Designing a minibinder against a hemerythrin-like protein

The target is a hemerythrin-like domain-containing protein from Nitrososphaera gargensis. The site is a helical surface mixing hydrophobic and charged side chains, and the binder is an 89-residue miniprotein. All structures and binding effects here are computed, with no experimental measurement behind them.

Target sequence: MVFITNFENYDMPTSALRKDHDLIEKAVSAMKTTASLLKDGKKIPESILLPTIDFAKNFTNVCHHGKEEDTLFPALAKVGVPTTMGPIHKMISEHKTTKLIAEKLEEFAKKYLETGDSANLVDALDVYVEHVSAHLWKENNRLFHMANARLQGHEKEVTDALQETETAKLSELGKTRGDYEKMVDDLKENLGTVQ

Starting binder: DDDDWETVEFTINGITFTFYAEGFGLDDDDDDDAEEYYKKAHAYLKVLFPNIRPELDLFFAKIFATKDKKKKKKLFLDLIELIKKEALQ

Here is the predicted structure of the unmutated complex.
Amino acid sequence: MVFITNFENYDMPTSALRKDHDLIEKAVSAMKTTASLLKDGKKIPESILLPTIDFAKNFTNVCHHGKEEDTLFPALAKVGVPTTMGPIHKMISEHKTTKLIAEKLEEFAKKYLETGDSANLVDALDVYVEHVSAHLWKENNRLFHMANARLQGHEKEVTDALQETETAKLSELGKTRGDYEKMVDDLKENLGTVQ
Amino acid sequence: DDDDWETVEFTINGITFTFYAEGFGLDDDDDDDAEEYYKKAHAYLKVLFPNIRPELDLFFAKIFATKDKKKKKKLFLDLIELIKKEALQ
């Protein structure tokens, strides 16, 4: 499959991050289905919940937000975009919120597996889906357009640095990108078998 | 009233919450109403502060039932005080 950028002649600095967003959106869709099944009184096994939490805490927070905060946002700061106010500050604040919600999701998933009480887990899933969906939309449709414009002349440098950060973060997690891709595919398949 | 973009910000456990009196956006839809923002805030707060969920439900029920903007603002400030007290425990 051919990837198409806004300019179609070369990859933009944010292209790898948009690929992350595609994968995160699949995980968010699985979370939305999980919440719906719980609301219908279905039992969700730990073989769905634990990978869901792993993806949210590790791929999303450590790998994806790590690439943004350790590489993209500093690159924007070097070309004069402030990081303590404005849209970058808002995105950093939303990343912190995402992390906190994922911690609550883990807490409530463990309580659900122990007691069967799903009310807090459903609320956490719904809030995570809403927060992350809105966050990704803002990045895809606003922040990344600004970033690509401000990083003209730095495209290869930033693209290479983002790949280097991804390699380091995934090595820290002991996983490959393919492991997380399979994890998301398995979640969708396993959710289809819930009774 | 020129307070259409008025926000209230507060920080709890290193996370900044921004509550909008009316619509706010990085999105294209400037028509987001304050009711949708209150519903979102309610949902977030219940996840973050489960021990005061009944109090949160009561405050947001009052906010949704109240049409007077000044009275809504007072309810919202009372809510922030409740959240600050819970966060300090």

At the start, binder I15, on the second strand, rests against target T97 and L100. From the first helix, K40 meets target E130, Y44 meets target V127 and H131, and V47 sits among target K104, D123, A124 and V127. Binder P50 covers target F108, while R53 reaches target N120 and D123. Every change is to the binder, and each trial is compared with the parent, the best design so far.

The first trial is L26W+D28W, in a loop where L26 grazes target K90 and D28 has no lasting contact. Predicted affinity is essentially unchanged. W26 finds no partner, while W28 lies against target P87, K138, R142 and L143, so added contact alone need not help.

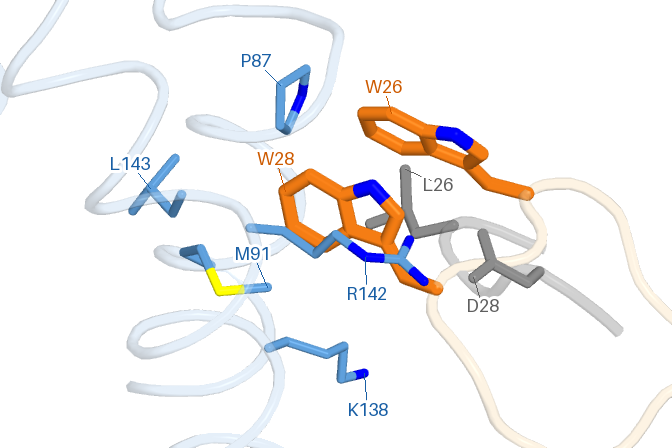
L26W+D28W near target P87, M91, K138, R142 and L143, old binder overlaid on the new pose, with old side chains gray, new ones orange and target residues blue. Only one of the repeated predictions is pictured each time, with dashes for its possible hydrogen bonds; only those that persist from model to model count as bonds in the text.

F24Y+L26E changes the same loop, at the unengaged F24 and again at L26. It ranks about level with the parent. Neither new side chain holds the target, which probably explains the indifference.

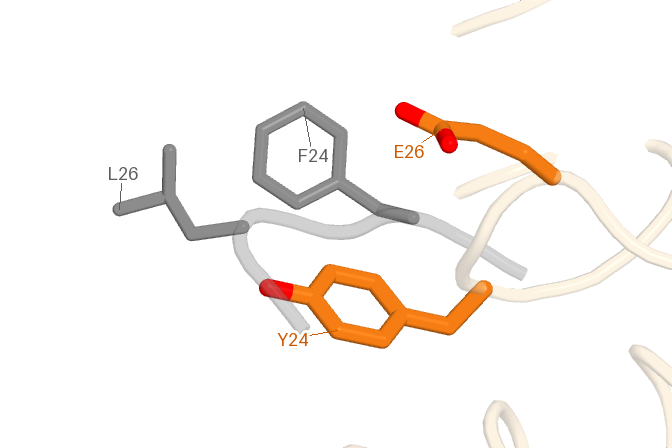
F24Y+L26E, with the old binder overlaid on the new pose.

I15L+K40D alters the contacts with target T97 and L100 and with target E130. The variant ranks worse, and its placement on the target is uncertain. Aspartate facing E130 should be repelled, though the leucine could also be responsible.

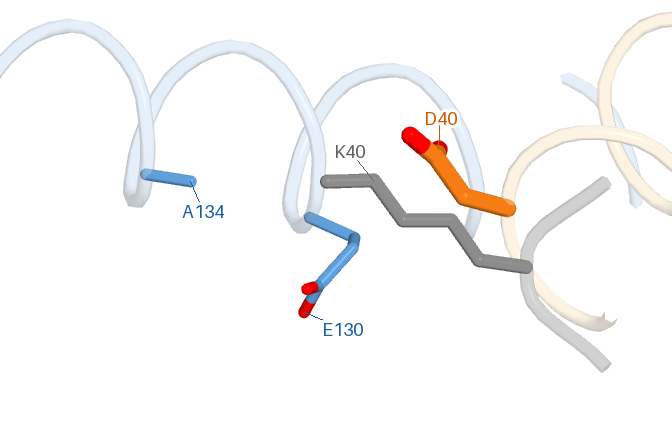
K40D near target E130 and A134, with the variant overlaid on the parent's pose.

G14E+D29L replaces a glycine brushing target K96 and a loop aspartate with no stable partner. Predicted affinity increases, and this becomes the parent. The binder shifts and E14 settles against target K96, while L29 remains free. An acid suits a lysine neighbor, but either change could account for the gain.

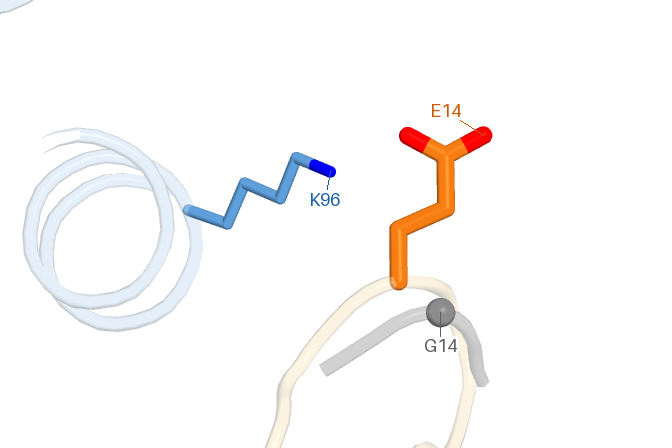
G14E beside target K96.

Y44K replaces a tyrosine that now touches target T97, V127 and H131 and hydrogen-bonds to H131. The change is computed to be favorable and is kept. Lysine retains the V127 contact and the hydrogen bond. As the binder moves, its T16 backbone bonds to target S93 and its L48 meets target I101, although R53 loses its salt bridge to target D123. The slimmer side chain may allow better seating.

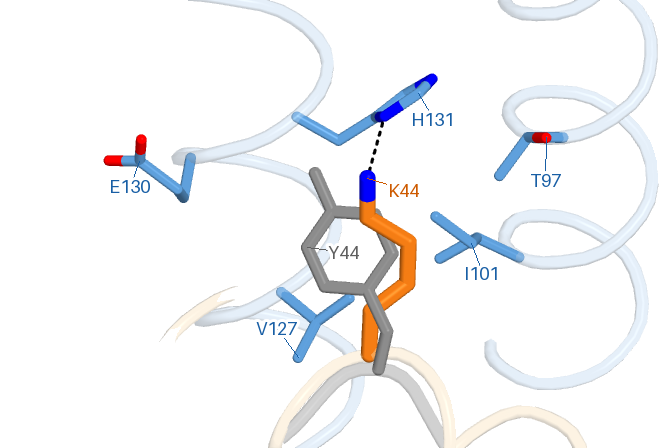
Y44K among target T97, I101, V127, E130 and H131.

D1S+K39R changes the N terminus and a first-helix lysine, neither steadily touching the target. Predicted binding stays about the same. Both replacements remain unengaged, and the binder's T16 backbone bond to target S93 disappears.

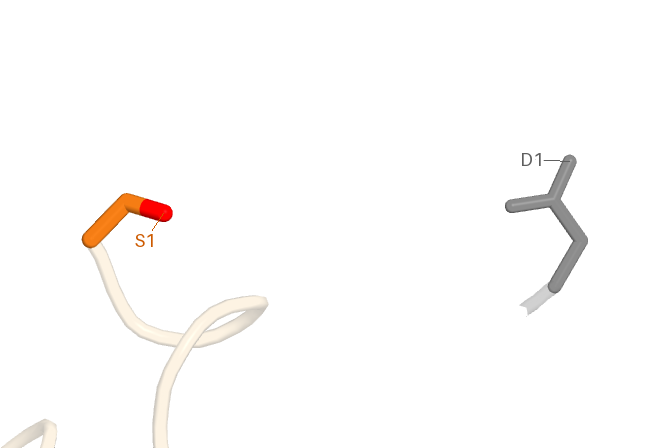
D1S, with the old binder overlaid on the new pose.

T16E+R53S replaces that threonine and the arginine hydrogen-bonded to target N120. The ranking hardly moves. In a shifted pose, E16 keeps the backbone bond and adds a hydrogen bond to target H89, whereas S53 lets go. Gain and loss may cancel.

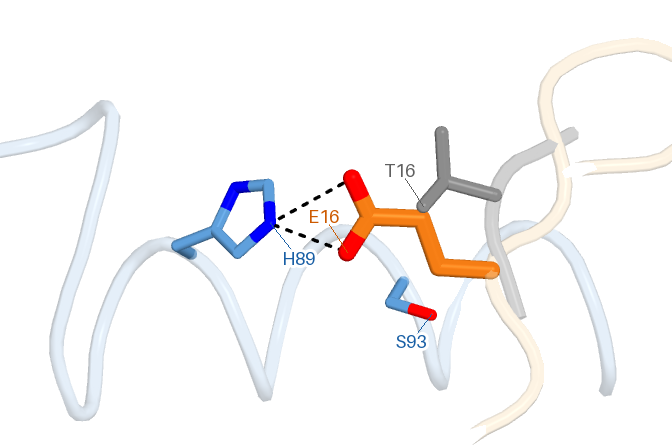
T16E beside target H89 and S93.

In E9I+K40E+A43G, E9 skims target H89, K40 forms a salt bridge with target E130, and A43 just reaches target V127. The combination is predicted to destabilize the complex. The pose moves, I9 makes no contact, and E40 puts negative charge beside target E130. Both trials with an acid at 40 have fared poorly, suggesting repulsion, though glycine may also weaken the helix.

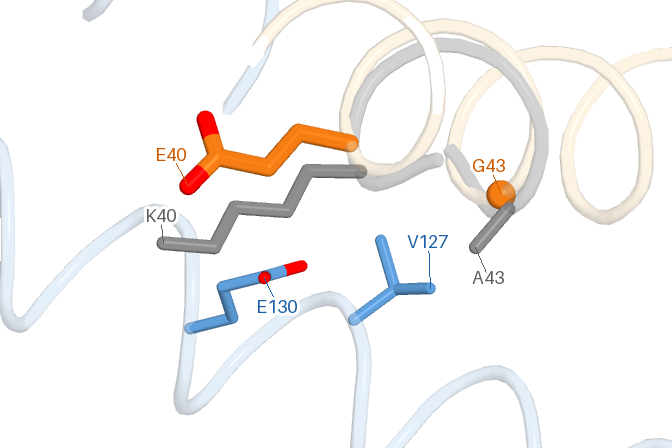
K40E+A43G near target V127 and E130.

N13K+I15V+Y38N changes two unengaged residues and the isoleucine resting on target L100. It is predicted to bind more tightly and becomes the parent. V15 touches target K96 and L100, while K13 and N38 have no steady contact. The binder repositions and its acidic loop engages: D27 pairs with target K90, the D28 backbone bonds to target R142, and L29 meets target P87. That added surface may explain the gain, which cannot be assigned to one change.

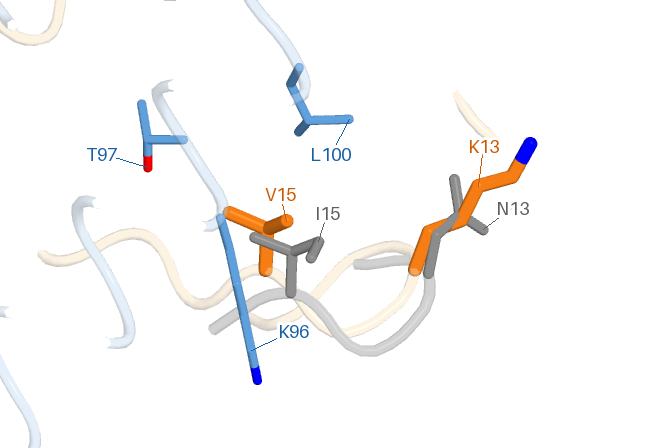
N13K+I15V near target K96, T97 and L100.

D28E+L29E alters this loop, where D28 holds target R142 and L29 now nestles among target P87, K90, M91, K138 and R142. Predicted affinity decreases. Neither glutamate holds the target, and binder D27 and D30 lose their salt bridges to target lysines. Leucine probably supplies a hydrophobic anchor that extra charge cannot replace, although it is not changed alone.

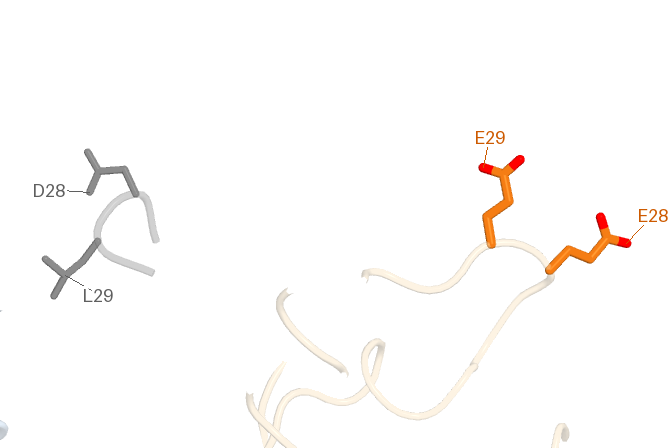
D28E+L29E, with the old binder overlaid on the new pose.

D31S removes an aspartate paired with target R142. The computed effect is neutral. Serine makes no lasting contact, so this salt bridge appears dispensable.

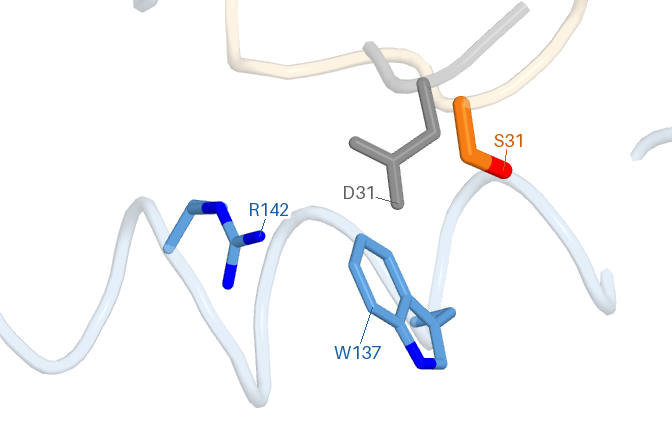
D31S near target W137 and R142.

K39R+R53K changes the free K39 and the arginine that again bonds to both target N120 and D123. The pair is predicted to stabilize the complex and is carried forward. K53 keeps both interactions, and R39 forms a salt bridge with target E130, despite binder E36 also approaching that acid and a few contacts loosening elsewhere. The new bridge is a plausible cause, but K39R was neutral alongside D1S, so the pose or K53 may matter.

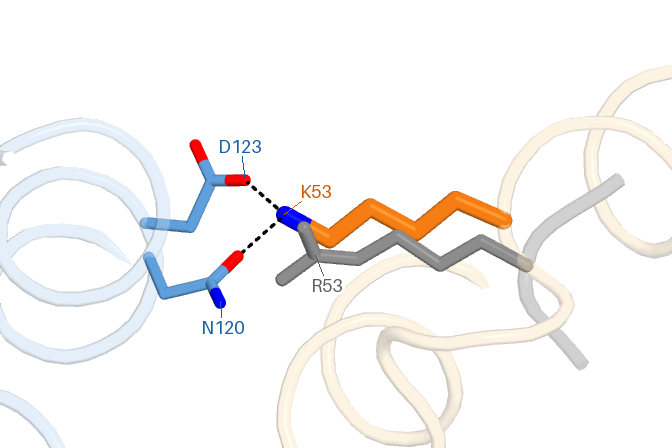
R53K beside target N120 and D123.

D1S+E6P+T16E changes two residues free of the target and a threonine now only grazing target S93. The result is computed to be unfavorable. E16 bonds to target H89 and S93, but binder K13 loses the contact it has by now made with target L100, and D27 leaves target K90. Those losses, or strain from proline, may outweigh the new bonds.

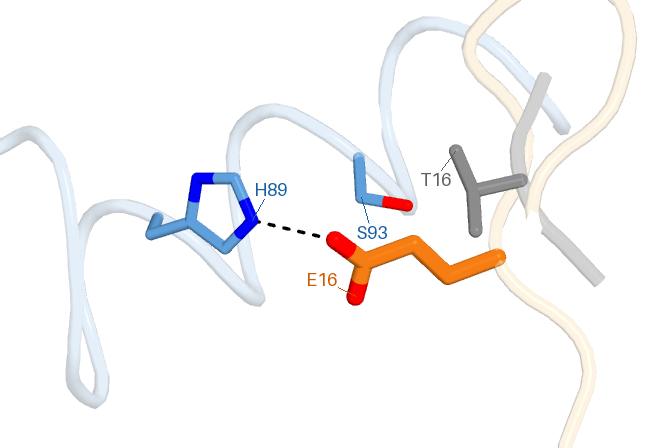
T16E with target H89 and S93.

T16E+D28G combines the same threonine change with one at the aspartate whose backbone holds target R142. This variant is predicted to bind more weakly. E16 again bonds to target H89 and S93, but G28 only brushes R142, and R39 loses its bridge to target E130. Glycine may leave the loop too mobile.

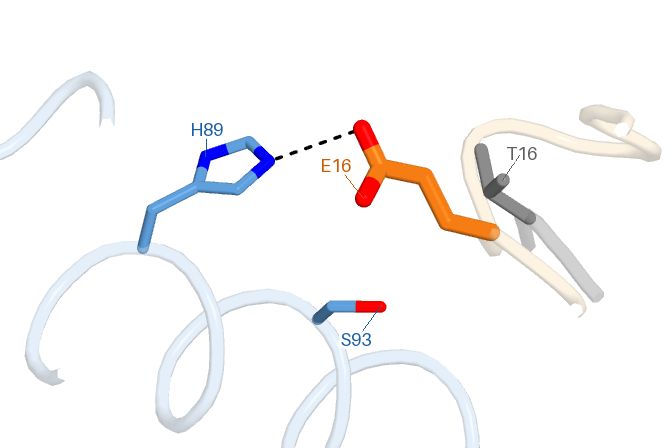
T16E next to target H89 and S93.

E14G+A34E replaces a glutamate now in light contact with target K96 and an unengaged alanine on the first helix. It ranks worse. G14 still skims K96, and E34 finds no partner. Binder D30 gains a bridge to target K90 but also approaches the like-charged target E94, so the contacts give no clear explanation.

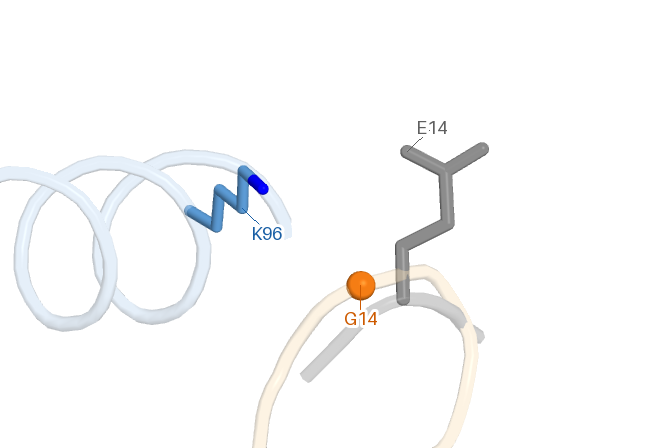
E14G near target K96.

E14G alone removes that same lightly engaged glutamate. Predicted affinity holds steady, and glycine still grazes target K96. This points to A34E, alone or in combination, as the previous trial's problem, and suggests that this parent does not need E14.

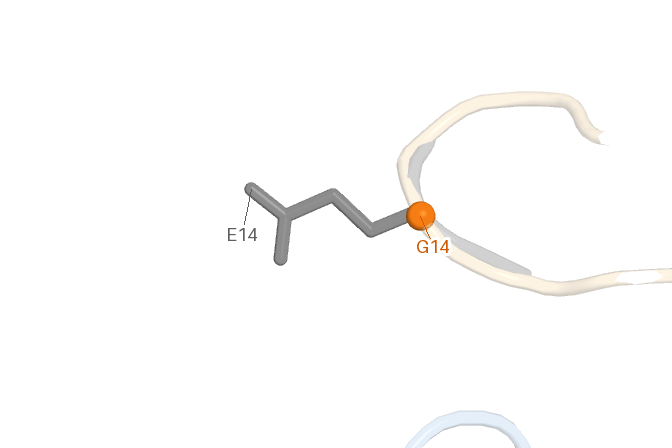
Position 14 of the binder with the E14G change.

T7P+D28G changes a first-strand residue with no target contact and, again, the aspartate holding target R142. Predicted affinity decreases. Neither replacement engages the target. Both D28G variants lose the backbone bond and rank worse, which implicates the glycine, though proline can also disrupt a strand.

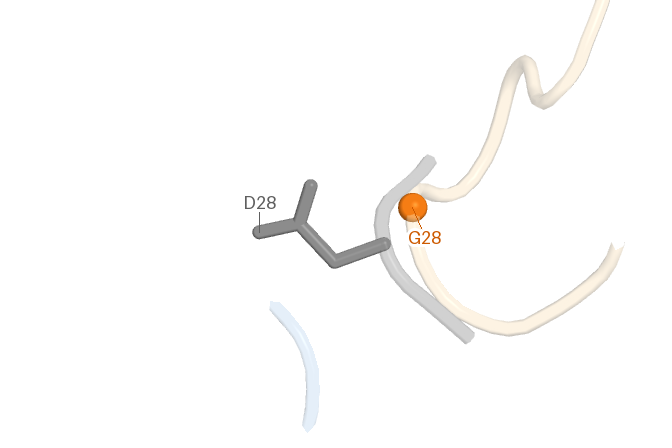
Position 28 of the binder with the D28G change.

The best design carries N13K+G14E+I15V+D29L+Y38N+K39R+Y44K+R53K. It ranks far better than the start, and its interface is predicted with confidence.

Final binder: DDDDWETVEFTIKEVTFTFYAEGFGLDDLDDDDAEEYNRKAHAKLKVLFPNIKPELDLFFAKIFATKDKKKKKKLFLDLIELIKKEALQ

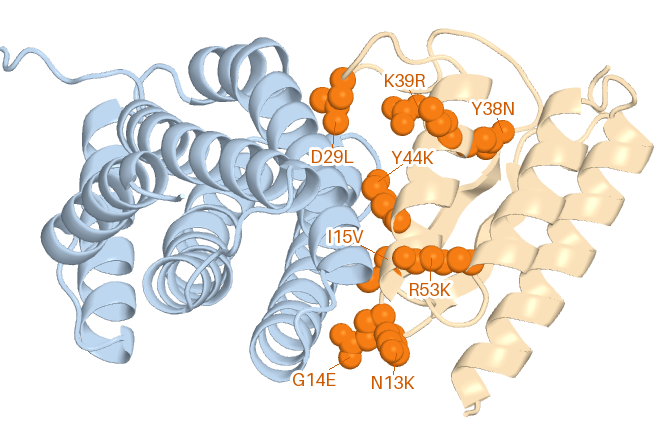
The final complex, with the target pale blue, the binder pale orange and side chains that differ from the start as orange spheres.

For this target, the predictions favor a compact hydrophobic residue at binder position 15, against target K96, T97 and L100, with binder K13 and L48 also touching L100. Binder V47, near target A124 and V127, and P50, on target F108, persist from the start, though neither was varied. Lysine is preferred over tyrosine at 44, where it lies on target V127 and hydrogen-bonds to H131. Basic side chains suit 39 and 40, facing target E130, and 53, facing target N120 and D123.

In the binder's loop, the predictions favor leucine at 29, against target P87, M91 and K138, with aspartates at 27 and 30 pairing with target K90 and K138, and at 28, whose backbone holds target R142. Positions 14 and 31 are more forgiving. The changes to avoid, each seen only in combination, are acids at 29, 34 or 40, glycine or glutamate at 28, and proline at 6 or 7. Glutamate at 16 adds a hydrogen bond to target H89, yet no variant carrying it improves predicted binding.